Side-chain swaps in a minibinder against a lupeol synthase-like protein

The target is a lupeol synthase-like protein from Pentapetalae, possibly a single domain of it: MSSKNMTLVLFQKLYPEHKKRKIENFISKAAQFLEEIQHPEGSWYGNWGICFIYGTWFGLQGLKAAGKTYNNCLAIRKGVDFLLKTQREDGGWGESYLSCPKKVYIPMEGNQSNLVHTAMALMGLIVGDQEHLSTVGSS

The starting binder has 68 residues: MSKREAIERLVEIFLEQLEKHRDSGGSYEEALKAFFFLMRAIRSNLDEEEFEEIFDEVYEEFEEIYSR

Predicted starting complex, target first:
Amino acid sequence: MSSKNMTLVLFQKLYPEHKKRKIENFISKAAQFLEEIQHPEGSWYGNWGICFIYGTWFGLQGLKAAGKTYNNCLAIRKGVDFLLKTQREDGGWGESYLSCPKKVYIPMEGNQSNLVHTAMALMGLIVGDQEHLSTVGSS
Amino acid sequence: MSKREAIERLVEIFLEQLEKHRDSGGSYEEALKAFFFLMRAIRSNLDEEEFEEIFDEVYEEFEEIYSR
């Protein structure tokens, strides 16, 4: 299931009707859904080959769009922690293409990083926790 | 730490990884895609003036890395 489609449908379909209360209710339910489907290690499952790093960026984006913050949302803190815990020794990120078919986060072999995976992880950190980003790059 | 300072630290990670990507024979096209993904996220989190300053600095460094 693509989390981007759910967020876009809820936000855009309801906004032209100018029913602020109903829009707020749908946004709240979307945030609740994201919190419910979050994996125990703090990640979200995504499709399309960059599975858990991409999914986690999108889950964090959805929670932020719902008005949640690092300080008031455990799911955001867990998603940020997942990204920090998966940083490779060289400072980057790299996720195996096997993550999606196996439905579990699998790092790339050999402590490798990938620039696109790195950019997506950094996007997630920017969205999820700007005040605690000073710990990135140290263990 | 300010929002801008935190983002600048993340940009340093990206640029270090960009150099490794170039050194390993990584494609310019893939690097450019990664760069614009990151810039889009940064833009959403800074005011326009702050974003433009960071964008100009990072893009100059990006092009210097790939022009050598």

The site centers on a largely hydrophobic helical stretch of the target, from L115 to I126, flanked by loops carrying D90, Q130 and L133. The binder lays helices 1 and 2 against it. All structures and outcomes here are computed, so each verdict reflects a predicted interface and no measured affinity. Each variant is compared with the baseline, the best design so far, and swaps always refer to the binder.

The predicted consequence of F14A is greatly weakened binding. Binder F14, on helix 1, rests against target L115, and with alanine there the binder cannot be placed with confidence. Trimming a ring to a methyl group probably leaves a hole in the hydrophobic packing.

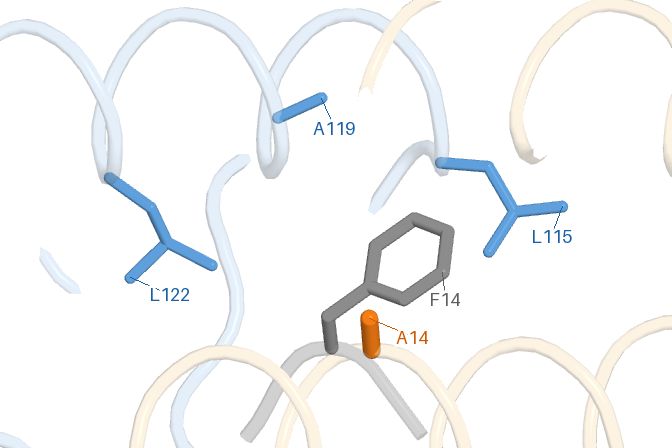
F14A, with the old side chain in gray, the new one in orange, and target L115, A119 and L122 in blue. These views use one predicted model apiece and draw its polar contacts as dashes; the text goes by what most predictions agree on, which may be fewer bonds.

I13F is estimated to diminish binding sharply. The isoleucine, also on helix 1, touches target L122 and V136, while the variant has no reliable docked arrangement. Both side chains are hydrophobic, so shape is the likely problem.

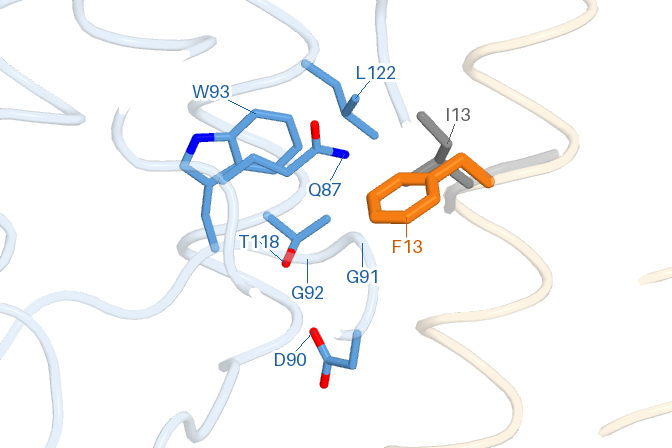
I13F laid onto the earlier design's pose, near target D90, W93, T118 and L122.

Under K33G, predicted binding to the target is better. Neither lysine nor glycine at this helix 2 position keeps a stable contact with the target, so the contacts do not explain the gain. K33G joins the baseline.

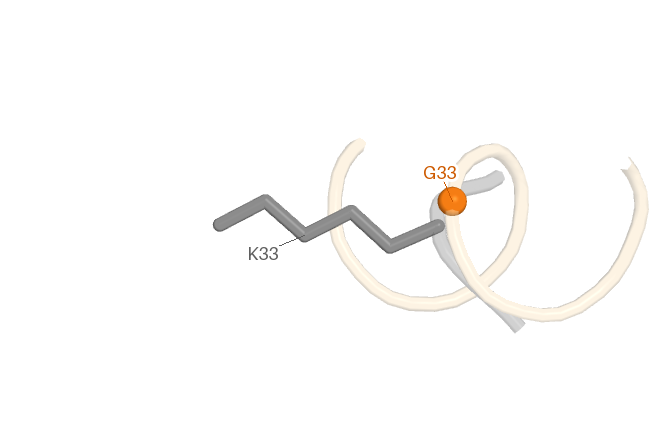
K33G, with no target residue close enough to be drawn.

With F14W, modelled binding suffers badly. Phenylalanine touches target L115 and A119 in this baseline. Tryptophan keeps both, adds T118 and L122, and hydrogen bonds to the L115 backbone. Elsewhere, binder F37 gains target W57, but binder L10, A34 and L38 lose target L125, V116 and L122, respectively. The larger ring may win its contacts by disturbing the surrounding fit.

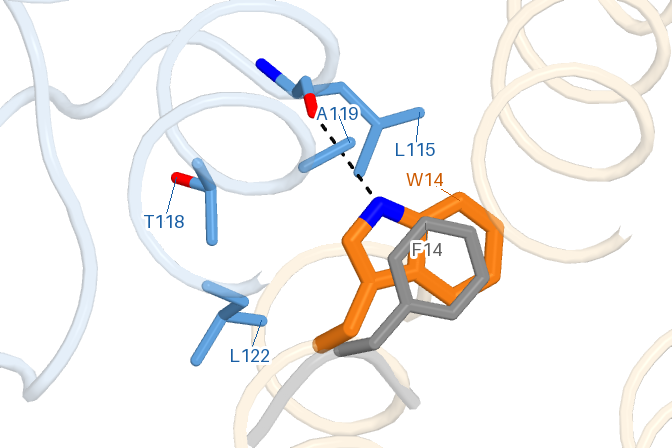
F14W beside target L115, T118, A119 and L122.

Looking at E30R, the computed verdict is neutral. Either side chain leans from helix 2 onto target V116, which suggests that the sign of the charge matters little here. The baseline keeps E30.

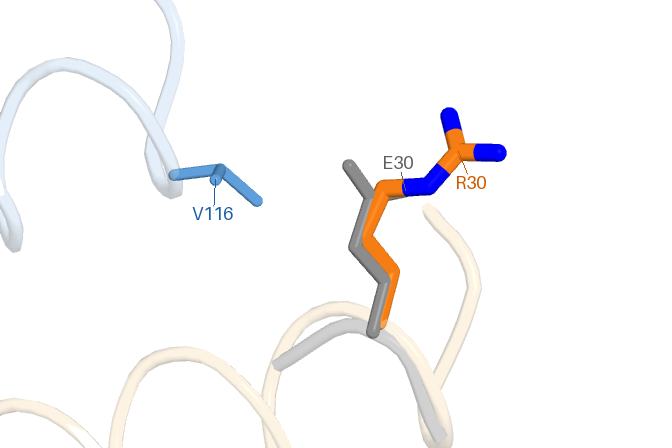
E30R beside target V116.

The expected result of I7V+L38F is much weaker binding. On helix 1, I7 only grazes target L133, and valine has no lasting contact. On helix 2, F38 keeps leucine's contact with target L122 and adds I126, while binder F14 also picks up L122. Crowding by the new ring is plausible, but the two swaps cannot be separated.

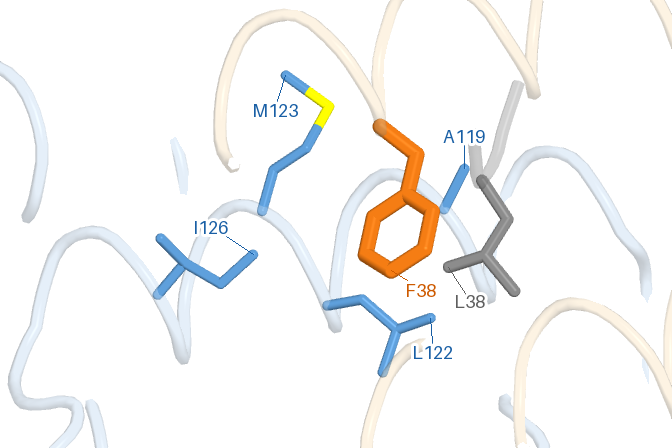
L38F among target A119, L122, M123 and I126.

L10V is predicted to reduce binding. The leucine extends from helix 1 to target L122, L125, I126, L133 and V136. Valine lets go of L125 and V136, and binder L38 loses target L122. The shorter side chain seems unable to span this patch.

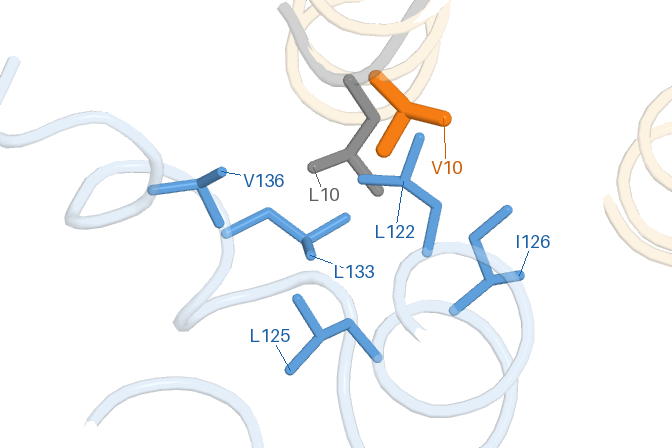
L10V with target L122, L125, I126, L133 and V136.

Under K20E, modelled binding is worse. The helix 1 lysine forms a salt bridge with target D90, whereas glutamate finds no steady partner. The hydrogen bond from binder Q17 to the D90 side chain also goes. Repulsion between the two carboxylates is a likely cause.

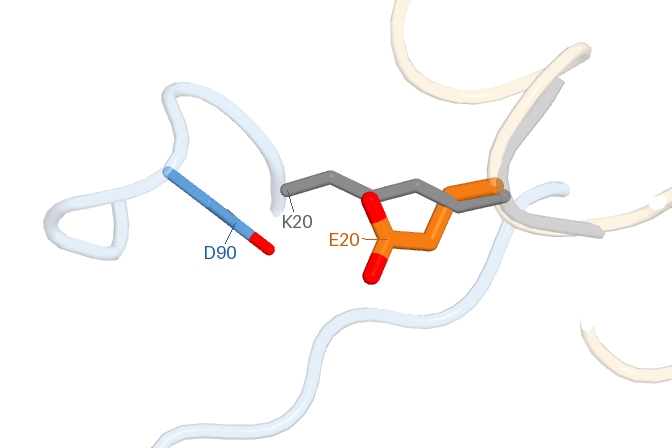
K20E near target D90.

As for A6R, predicted binding improves. Alanine, early in helix 1, touches only target L133. Arginine retains that, forms a salt bridge with D129, hydrogen bonds to the Q130 backbone and lies against Q130 and E131. Its length and positive charge appear to suit this acidic loop. Binder I7 also gains target I126, while binder M1 leaves target S134. A6R is carried forward with K33G.

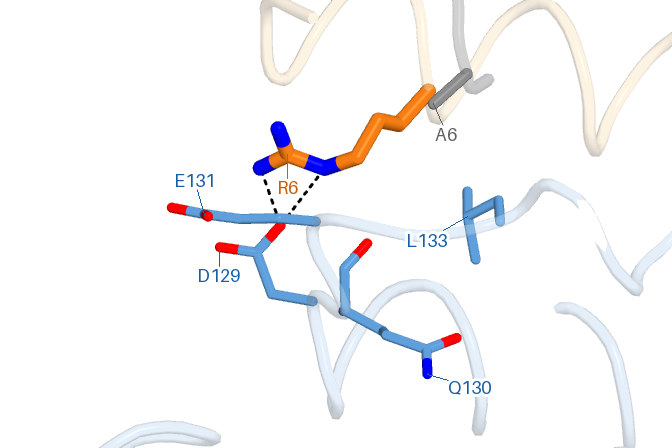
A6R with target D129, Q130, E131 and L133.

For A41Y, the computed verdict is strongly unfavorable. The helix 2 alanine sits against target M123, and tyrosine reaches W57, Q61, I126 and V127 as well. Binder F37 gains target W57, but binder N45 loses its hydrogen bond to target K64. As with F14W, the bulk may shift the binder out of a better fit.

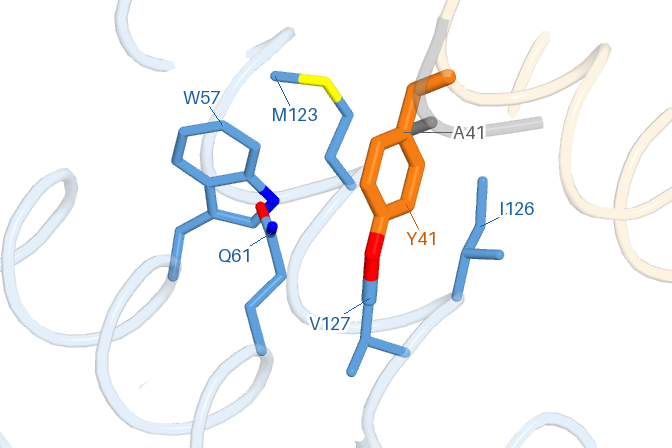
A41Y among target W57, Q61, M123, I126 and V127.

The predicted consequence of A41T+E63R is strengthened binding. Threonine keeps target M123 and adds I126, perhaps because a small increase in size fits where a ring does not. Position 63, on helix 3, has no persistent target contact before or after. Binder E30 and L38 lose target V116 and L122, respectively. Neither swap can take the credit alone, and both enter the baseline.

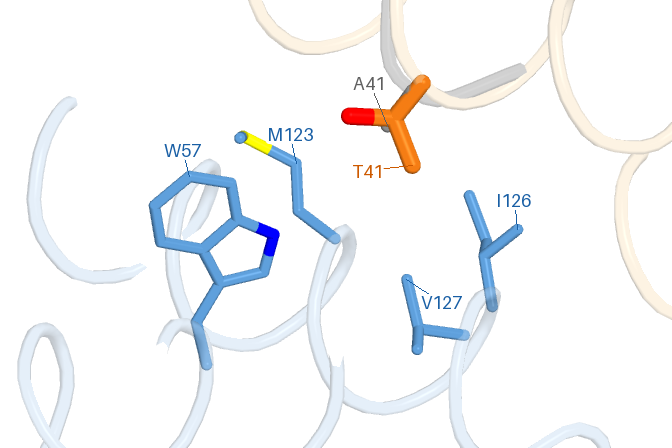
A41T with target W57, M123, I126 and V127.

L10K is estimated to leave binding about the same. Lysine loses target L133 but still covers L122, L125 and I126, presumably with the hydrocarbon part of its side chain. Set beside L10V, this suggests that reach matters more here than being entirely nonpolar. L10 stays.

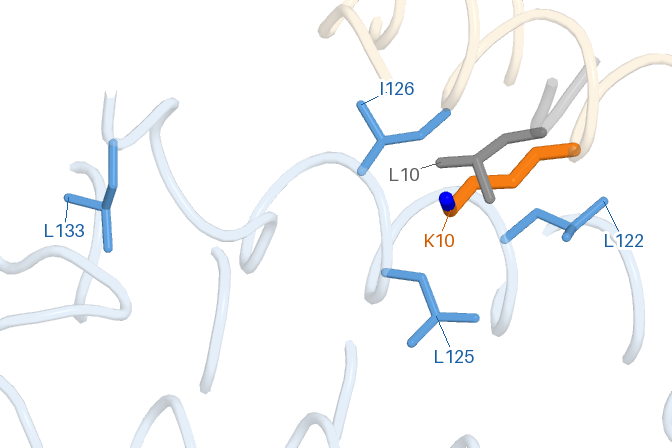
L10K with target L122, L125, I126 and L133.

Under L10K+L18V, predicted binding is essentially unaffected. K10 behaves as before, V18 on helix 1 keeps leucine's contact with target L115, and binder E30 regains target V116. Since L10K alone is neutral, the smaller residue at 18 looks tolerated. Neither swap is kept.

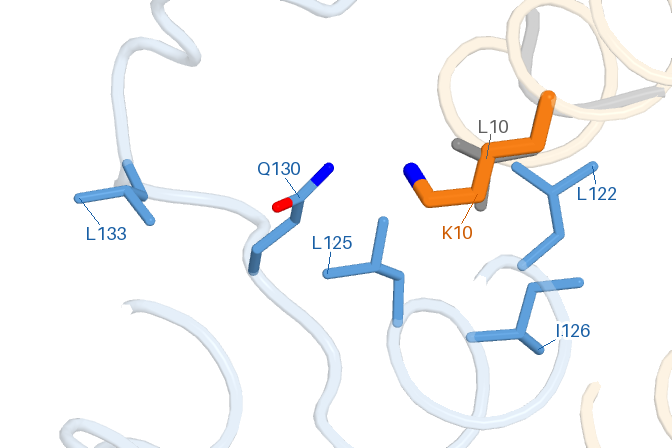
L10K in the paired variant, with target L122, L125, I126, Q130 and L133.

With I13M, computed binding suffers heavily. Isoleucine rests on target L122, while methionine leaves it for V136 and G137 in the target's loop. Binder R6 gains packing against target Q130. Together with I13F, this points to a need for a compact, branched side chain facing L122.

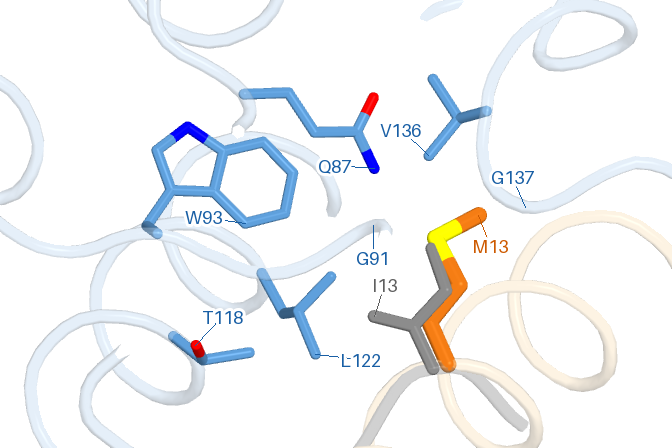
I13M near target W93, T118, L122, V136 and G137.

Looking at L18V+K20L, the predicted verdict is neutral. V18 still meets target L115, but L20 only brushes target D90, so the salt bridge goes, as does binder Q17's hydrogen bond to that side chain. Binder F14 gains target L122 and binder E30 gains target V116, which may compensate. The bridge thus looks dispensable in this pair, supporting repulsion as the trouble with K20E. The baseline is unchanged.

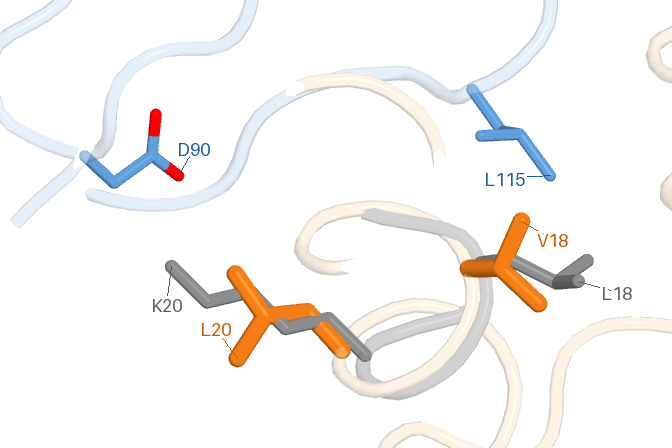
L18V+K20L with target D90 and L115.

The modelled consequence of I42V is preserved binding. Shortening this helix 2 residue reduces its contact with target I126 to a light touch, while binder L38 recovers target L122. The missing methyl group seems to matter little, and I42 stays.

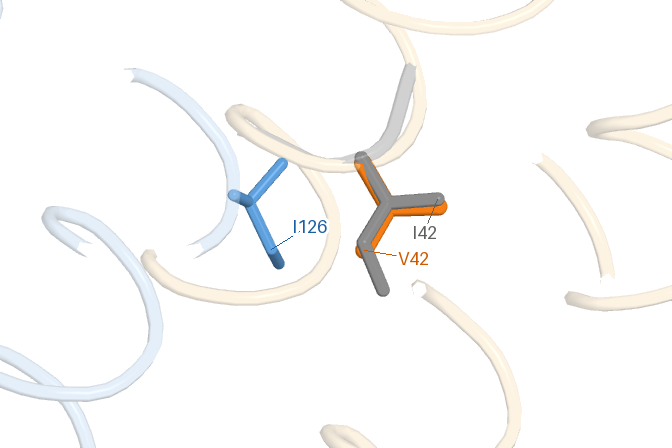
I42V beside target I126.

L18K is estimated to diminish binding. Lysine still touches target L115, and binder E30 and L38 regain target V116 and L122, so lost contacts are not the explanation. Given that valine is tolerated, the cost may come from putting a charge beside a hydrophobic residue.

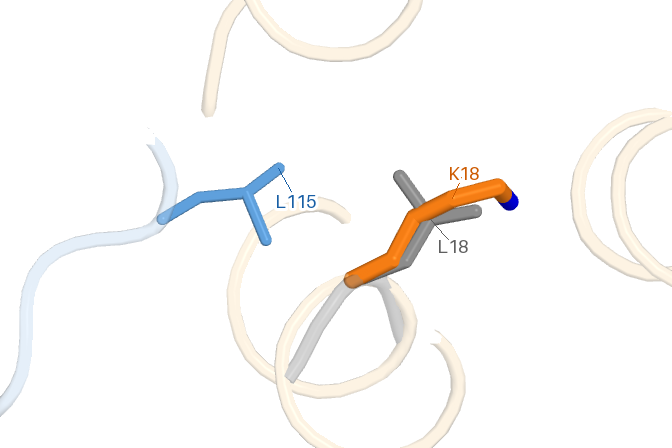
L18K beside target L115.

The best design overall is A6R+K33G+A41T+E63R, with a confidently modelled interface and far better predicted binding than the start: MSKRERIERLVEIFLEQLEKHRDSGGSYEEALGAFFFLMRTIRSNLDEEEFEEIFDEVYEEFREIYSR

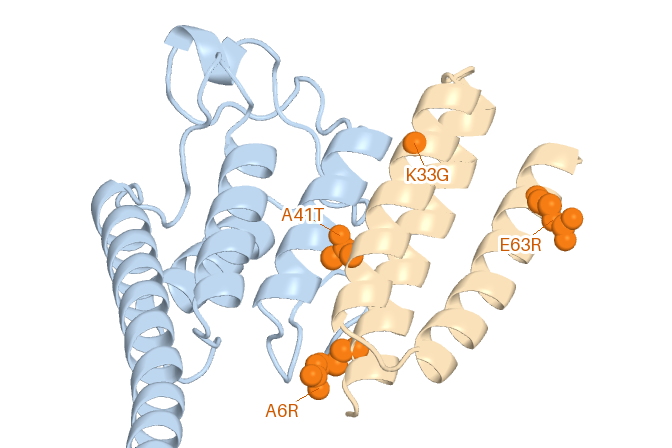
The final complex, with the target in pale blue, the binder in pale orange and the side chains that differ from the start as orange spheres.

The predictions favor a binder whose helix 1 fits closely along the target's hydrophobic helix. That means isoleucine at 13 against target L122 and phenylalanine at 14 against target L115 and A119, where every replacement tried is very costly. Binder position 10 does best with a side chain long enough to reach target L125, and position 18 with a nonpolar one. On helix 2, the predictions favor a small residue at 41, with threonine supported only alongside E63R. Binder F37 and I42 flank it, covering target M123 and I126. Glycine at 33 is favored for no evident contact reason.

Around the rim, the predictions favor arginine at binder position 6, facing target D129 and Q130. The best design also pairs binder Q17 and K20 with target D90, and binder N45 with target K64. The things to avoid are an acid at binder position 20, a lysine at 18, and oversized rings at 13, 14 or 41, even when they touch more of the target.